User: How does this antibody Fv sit on its target, a bacterial plasmid stabilization protein?

Target: MKIIWSPTARSKTRQILEYISKDNTDAALALLDQFEEKVEELRQNPLVGRVLPETNNQSIREIVVRKNYGVIYEVFQNSIEILTVRHFRQDFSISKL

Starting design: VH: EVQLVQSGAEVKKPGASVKVSCKASGYNFKKYFIHWVRQAPGQGLEWIGGILPWWGVTFYRRKFQGRVTMTADTSTSTVYMELSSLRSEDTAVYYCARFGDFLSNFAYWGQGTLVTVSS VL: DVQVTQSPSSLSASVGDRVTITCRSSESINGFDGKNYLSWYLHKPGKAPQLLIYEVSNRASGVPDRFSGSGSGTDFTLTISSLQPEDFATYYCQQQRGNTSTFGQGTKVEIK

In silico complex, binder last:
Amino acid sequence: MKIIWSPTARSKTRQILEYISKDNTDAALALLDQFEEKVEELRQNPLVGRVLPETNNQSIREIVVRKNYGVIYEVFQNSIEILTVRHFRQDFSISKL
Amino acid sequence: EVQLVQSGAEVKKPGASVKVSCKASGYNFKKYFIHWVRQAPGQGLEWIGGILPWWGVTFYRRKFQGRVTMTADTSTSTVYMELSSLRSEDTAVYYCARFGDFLSNFAYWGQGTLVTVSS
Amino acid sequence: DVQVTQSPSSLSASVGDRVTITCRSSESINGFDGKNYLSWYLHKPGKAPQLLIYEVSNRASGVPDRFSGSGSGTDFTLTISSLQPEDFATYYCQQQRGNTSTFGQGTKVEIK
């Protein structure tokens, strides 16, 4: 099972790490470790994330990292693609339906 | 064992660019920043910036902003530092360095790369 | 940016002397987590710098007991209790704050 980080997911993760690193690079690296651990667990449990009904696609799912971050991914036969990363507080404000 | 091995000495003319490499081994390349520090003749150590490989997180000292670019190739575990618009005062030994296990201290250093900028 | 200033710029000493080098930052460098990321390095021409002390007072692996660090707030000290022949070098303090490293200008320790 191959894990592929999309350009969007890498860019969103980079922005989060840059923001946190301004205050503490150790904290940024610790968060990165948790992202990588959670994403690695998808190899064994690809369907563990919640389905995102707004995508109309049962293969697009989300896992939670450290309460505040969502990792959105898509499951394929032989790969998992990390599509994007988000911070829930901002996304919560946007999702007013 | 952590090792940082740098490319060889360079001689450049003013206005040119130089690209110095730092090949890392003995640790998980993606988990640590690689920093660059230089020492000009008769001067002290000067921090230039750092990069987190693959993720592309970079920080540059303001003095170098716009002239320095750091990149990494995870397939070869190599970091590159490119300094453009070279001046004679950029003549220095350039070191790559990595923090130790108790982060925020440079425990591991490359052997240094002399870059000479002369007419 | 935080400025870091060492004193003295150079000194002459003999083997066996006690040597004290000071480092002063322009602002307190206690980290957001309460830790102070002030380190000391030894540097000889033609060699890479060598970490001596990290987090103010902790000796790096393999560093002899004659090296000690102390200080808090803005004022920090490296002490060499009994100078040895291999200790003639230039010494640097370094402060890490967030993603930025700042080195002092260096202190050259020369044989008298």

Expert: It lies against a mostly helical surface. Heavy-chain Trp54 and Trp55 cover a patch around target Trp5, while heavy-chain Val57 and Phe59 follow the target helix from Arg14 to Ser21. Heavy-chain Phe33 and Leu52 meet target Leu29, heavy-chain Leu103 rests on target Asp26, and heavy-chain Lys31 forms a salt bridge with target Asp33. Light-chain Asn99 adds a backbone hydrogen bond to target Ser21.

Numbering is sequential along each chain. All structures and binding outcomes here are computed, not measured.

User: In round one, does heavy-chain Phe33 to Leu gain or lose affinity?

Expert: It loses a great deal of predicted affinity. Phe33 lies against target Leu29, and the variant cannot be placed reliably. Leucine is also hydrophobic, so the ring's broad, flat shape may be what matters.

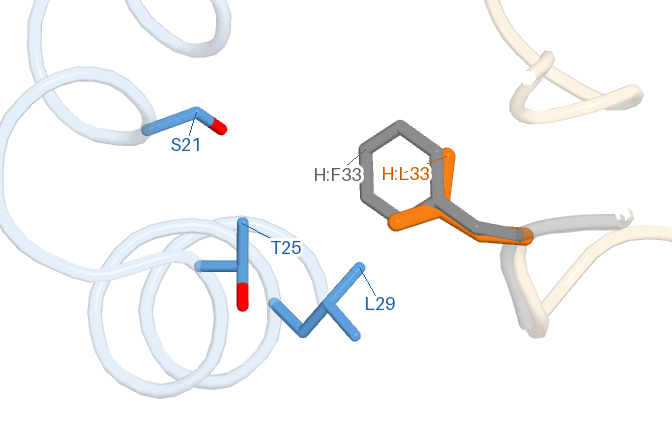
Heavy-chain Phe33 to Leu is overlaid on the earlier pose, with the old side chain gray, the new one orange, and target Ser21, Thr25 and Leu29 blue. Dashes in these pictures mark polar contacts in a single prediction; the description keeps to bonds found in a majority of the models.

User: Does heavy-chain Phe33 to Met raise, lower or preserve binding?

Expert: It lowers predicted binding sharply. No dependable pose emerges, suggesting that a flexible chain cannot substitute for the rigid ring against target Leu29.

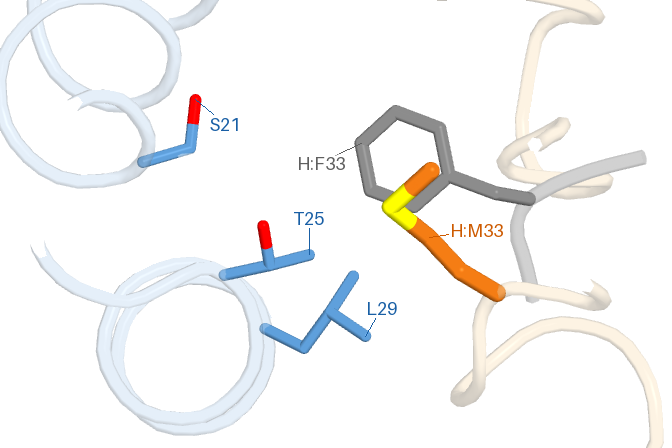
Heavy-chain Phe33 to Met appears with target Ser21, Thr25 and Leu29.

User: What's the verdict on heavy-chain Trp55 to Phe?

Expert: Unfavorable: much weaker predicted binding. Trp55 touches target Trp5, Thr13, Leu32 and Glu36. The variant's placement is uncertain, but a single ring probably cannot span that patch.

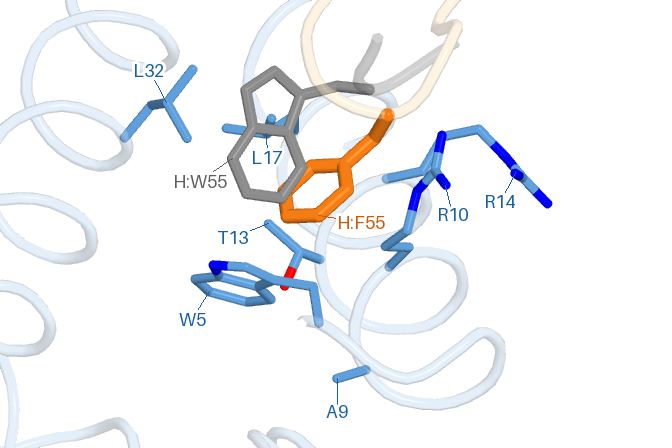
Heavy-chain Trp55 to Phe is overlaid on the earlier pose near target Trp5, Thr13 and Leu32.

User: Does light-chain Asp33 to Ser retain, exceed or fall short of the starting design's binding?

Expert: It is predicted to exceed it, and becomes the baseline for the next round. The aspartate only grazes target Asn24, and serine makes no lasting contact. Elsewhere, heavy-chain Lys31 gains a salt bridge to target Glu36 as heavy-chain Trp55 loses its packing there, and light-chain Tyr37 gains a hydrogen bond to target Asp26. Removing a negative charge near an acidic stretch of target may help.

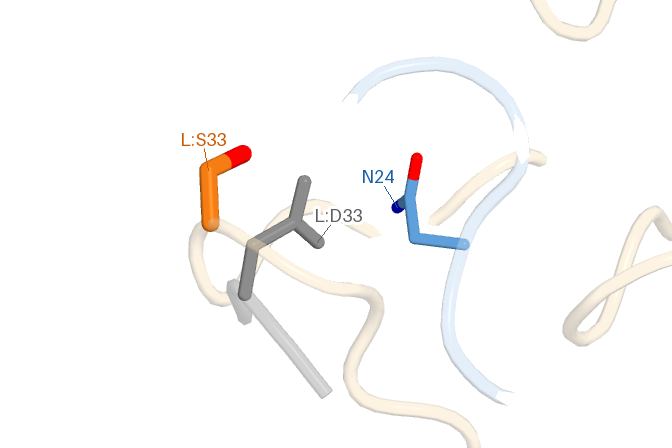
Light-chain Asp33 to Ser appears with target Asn24.

User: Does heavy-chain Trp54 to Met gain or lose affinity against that baseline?

Expert: It loses heavily in the prediction. Trp54 packs against target Trp5 and Arg10, with a backbone hydrogen bond to the latter. Methionine yields no trustworthy pose, perhaps because both neighbors favor an aromatic face.

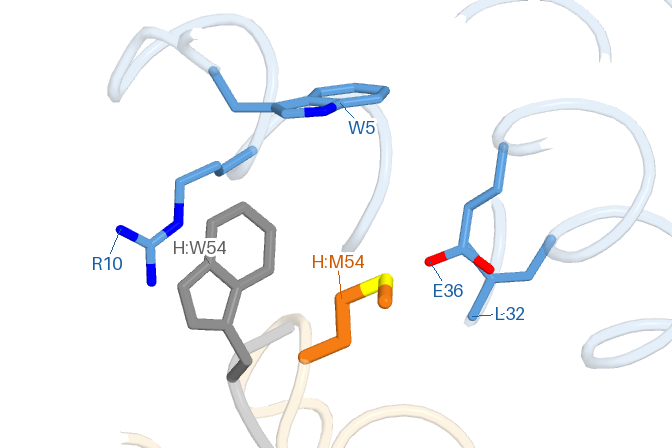
Heavy-chain Trp54 to Met is overlaid on the earlier pose near target Trp5 and Arg10.

User: On this baseline, does heavy-chain Phe33 to Met raise, lower or preserve binding?

Expert: It again lowers predicted binding greatly. The ring now contacts target Thr25 as well as Leu29, and methionine still leaves the complex poorly defined.

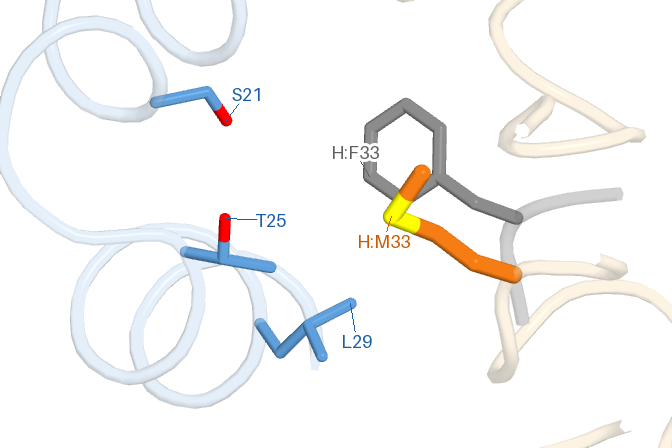
Heavy-chain Phe33 to Met is shown beside target Ser21, Thr25 and Leu29.

User: What's the verdict on heavy-chain Gly56 to Trp?

Expert: Unfavorable: far weaker modelled binding. Gly56 just brushes target Arg14 and Glu18, and the variant has no reliable placement. Tryptophan may crowd the helix or disturb a loop shape that needs glycine's flexibility.

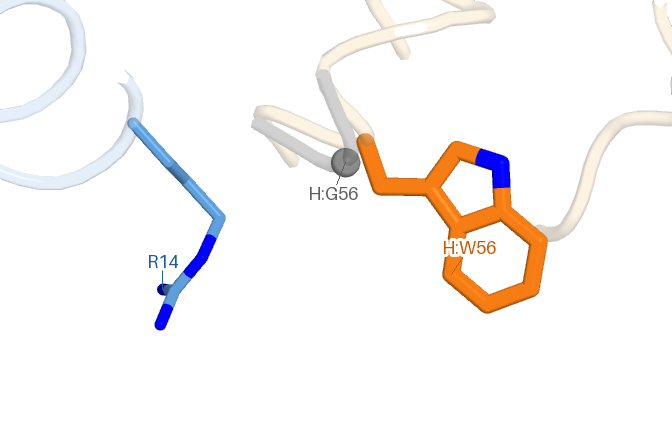
Heavy-chain Gly56 to Trp appears with target Arg14.

User: Does light-chain Asn99 to Ser match, exceed or fall short of the baseline?

Expert: It falls far short in predicted binding. Serine keeps the backbone hydrogen bond to target Ser21, and heavy-chain Ser104 gains a hydrogen bond to target Asp26. The contacts do not explain the loss.

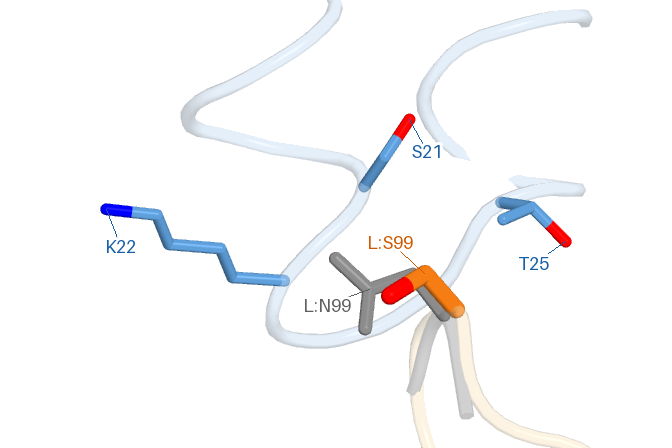
Light-chain Asn99 to Ser appears with target Ser21, Lys22 and Thr25.

User: Does heavy-chain Phe59 to Tyr gain or lose affinity?

Expert: It loses much of its predicted affinity. Phe59 rests against target Glu18 and Ser21, while the variant's pose is uncertain. Tyrosine adds only a hydroxyl, which may lack room or a hydrogen-bond partner.

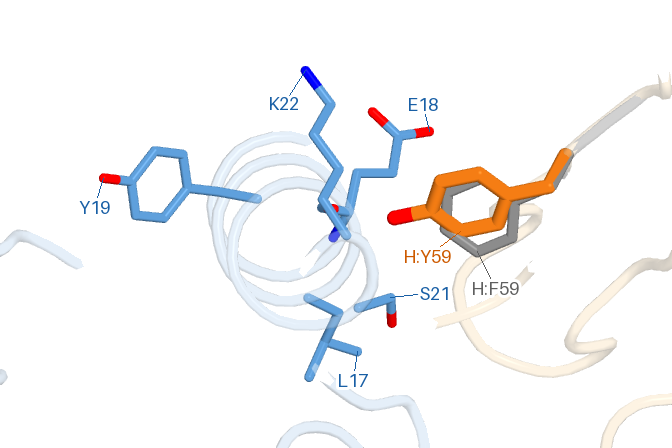
Heavy-chain Phe59 to Tyr is overlaid on the earlier pose near target Leu17, Glu18 and Ser21.

User: Does heavy-chain Phe33 to Leu raise, lower or preserve this baseline's binding?

Expert: It lowers computed binding steeply, as before. No convincing pose emerges, and leucine probably cannot cover target Thr25 and Leu29 as the ring does.

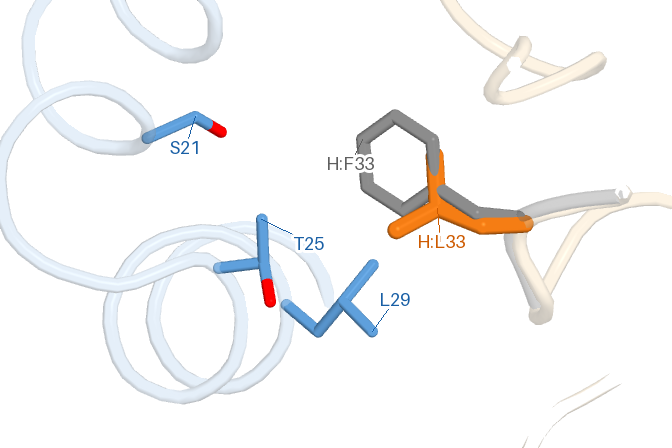
Heavy-chain Phe33 to Leu is overlaid on the earlier pose near target Ser21, Thr25 and Leu29.

User: What's the verdict on heavy-chain Lys30 to Thr?

Expert: Favorable: stronger predicted binding, so the replacement joins the baseline. Neither residue touches the target consistently, leaving the gain unexplained by contacts. An effect on the loop carrying heavy-chain Lys31 and Phe33 is possible.

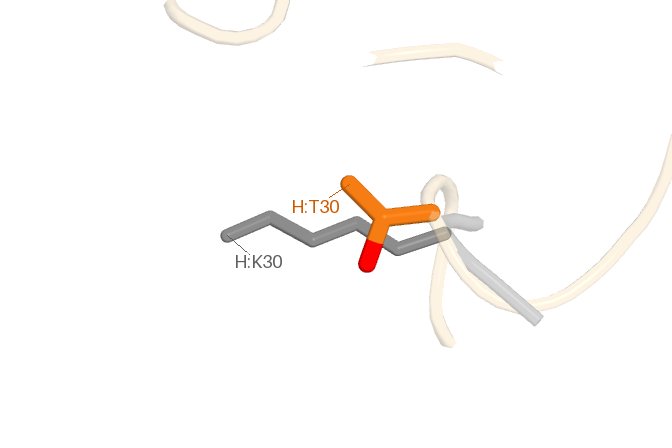
Heavy-chain Lys30 to Thr is shown with no target residue close enough to draw.

User: Does heavy-chain Leu103 to Lys match, exceed or fall short of the updated baseline?

Expert: It exceeds it in predicted binding and is carried forward. Both side chains pack against target Asp26. Lysine keeps a hydrocarbon stretch and adds a positive charge that plausibly suits this acidic spot, although no salt bridge is seen.

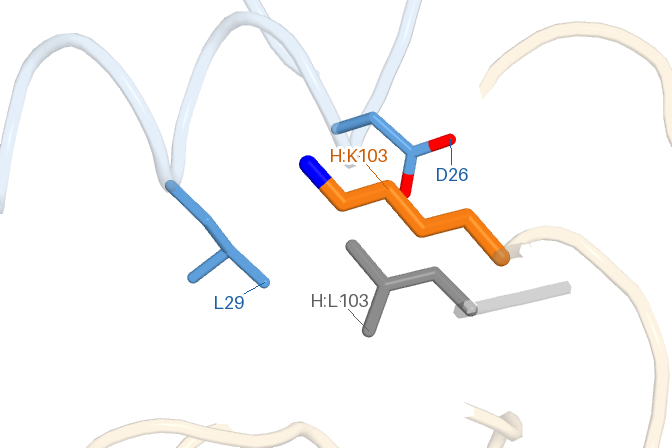
Heavy-chain Leu103 to Lys appears with target Asp26 and Leu29.

User: Does light-chain Gly98 to Leu gain or lose affinity?

Expert: It loses by a wide predicted margin. Glycine skims the target from Ser21 through Thr25. Leucine presses on target Asp23, and heavy-chain Trp55 picks up target Leu17, but the backbone hydrogen bond between light-chain Asn99 and target Ser21 disappears. The added bulk probably pushes the backbones apart.

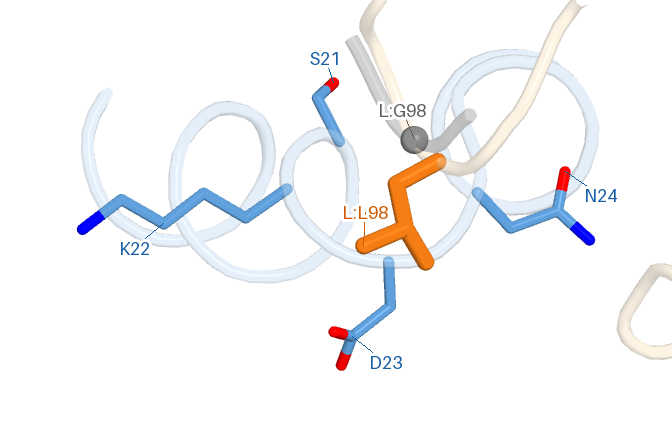
Light-chain Gly98 to Leu appears with target Ser21, Lys22, Asp23 and Asn24.

User: With heavy-chain Thr30 and Lys103 in place, does heavy-chain Phe33 to Met raise, lower or preserve binding?

Expert: It still lowers predicted binding severely. Without the ring against target Thr25 and Leu29, the pose is again unreliable. The gains elsewhere apparently cannot compensate.

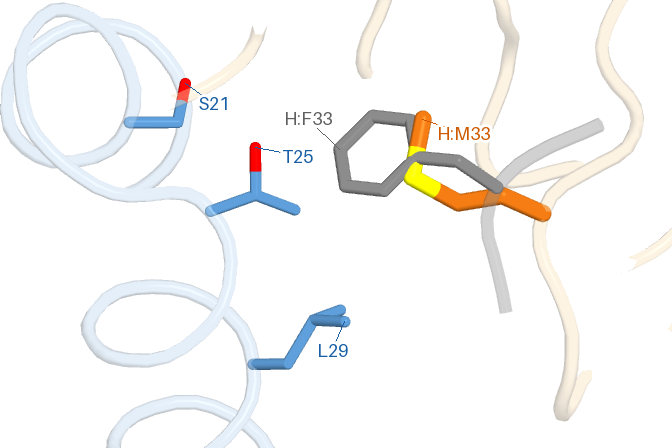
Heavy-chain Phe33 to Met is drawn with target Ser21, Thr25 and Leu29.

User: What's the verdict on heavy-chain Trp55 to Arg?

Expert: Unfavorable: much weaker expected binding. In this baseline, Trp55 contacts target Trp5, Arg10, Thr13, Leu32 and Glu36, whereas arginine gives no settled pose. Since phenylalanine also fares badly, losing the large double ring is the likely shared cause, and repulsion from target Arg10 may add to it here.

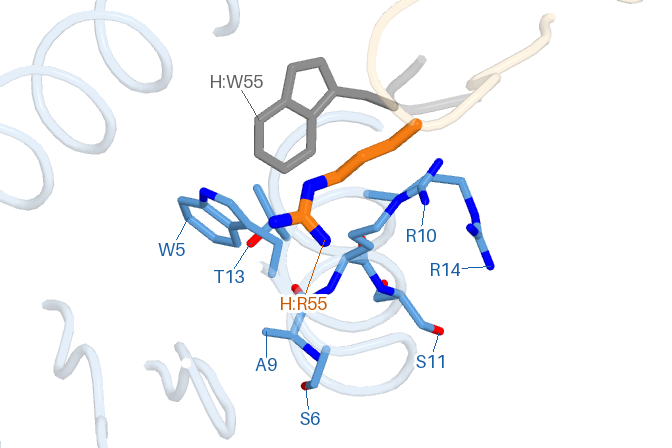
Heavy-chain Trp55 to Arg is overlaid on the earlier pose near target Trp5, Arg10 and Thr13.

User: Does light-chain Tyr37 to Met retain, exceed or fall short of the baseline's binding?

Expert: It retains about the same predicted binding, and the baseline keeps tyrosine. Tyr37 now only brushes target Asn24 and Asp26, and methionine grazes Asp26 alone. The ring and hydroxyl seem to contribute little here.

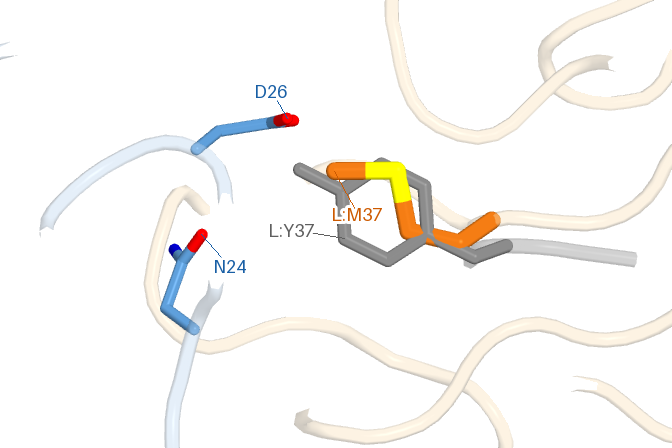
Light-chain Tyr37 to Met appears with target Asn24 and Asp26.

User: Does heavy-chain Ser104 to Arg gain or lose affinity?

Expert: It loses predicted affinity. Serine hydrogen-bonds to target Asp26, while arginine forms a salt bridge there and a hydrogen bond to target Asn24. However, packing is lost between heavy-chain Lys103 and target Asp26, and between light-chain Asn99 and target Ser21. Displacing those contacts may cost more than the new bonds return.

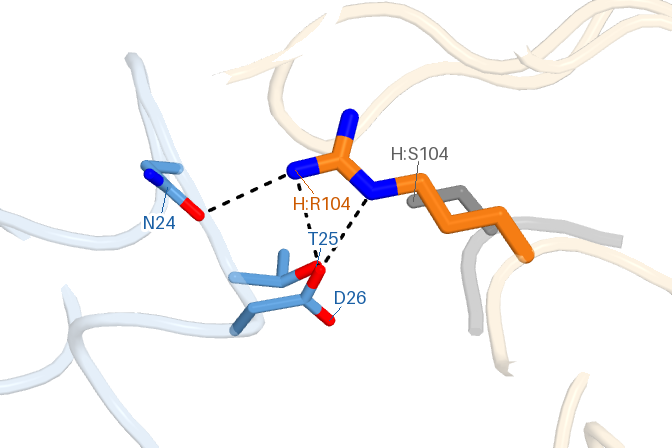
Heavy-chain Ser104 to Arg appears with target Asn24, Thr25 and Asp26.

User: Which design ranks highest overall?

Expert: The one combining light-chain Asp33 to Ser, heavy-chain Lys30 to Thr and heavy-chain Leu103 to Lys. It is predicted to bind far better than the start, with a confidently modelled interface.

Its sequence: VH: EVQLVQSGAEVKKPGASVKVSCKASGYNFTKYFIHWVRQAPGQGLEWIGGILPWWGVTFYRRKFQGRVTMTADTSTSTVYMELSSLRSEDTAVYYCARFGDFKSNFAYWGQGTLVTVSS VL: DVQVTQSPSSLSASVGDRVTITCRSSESINGFSGKNYLSWYLHKPGKAPQLLIYEVSNRASGVPDRFSGSGSGTDFTLTISSLQPEDFATYYCQQQRGNTSTFGQGTKVEIK

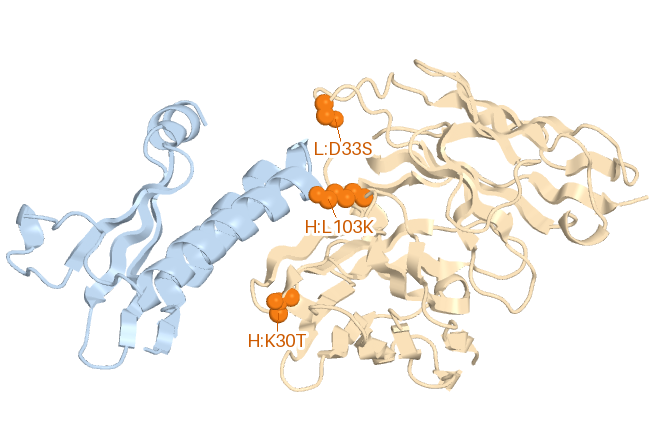
The whole final complex shows the target in pale blue, the binder in pale orange, and side chains differing from the start as orange spheres.

User: What does this target want from a binder?

Expert: The predictions favor an aromatic heavy-chain core: Phe33 against target Thr25 and Leu29, Trp54 and Trp55 around target Trp5 and Arg10, and Phe59 against target Glu18 and Ser21. Heavy-chain Leu52 and Val57 add hydrophobic packing, though no round tests them.

Near the target's acidic residues, they favor positive or small polar side chains: heavy-chain Lys103 and Ser104 at target Asp26, the untested heavy-chain Lys31 at target Asp33 and Glu36, and serine over aspartate at light-chain position 33. Heavy-chain Thr30 and light-chain Asn99 are also preferred, for unclear reasons.

They argue against even conservative replacements of the core rings, bulk at heavy-chain Gly56 or light-chain Gly98, and new contacts that come at the expense of existing ones.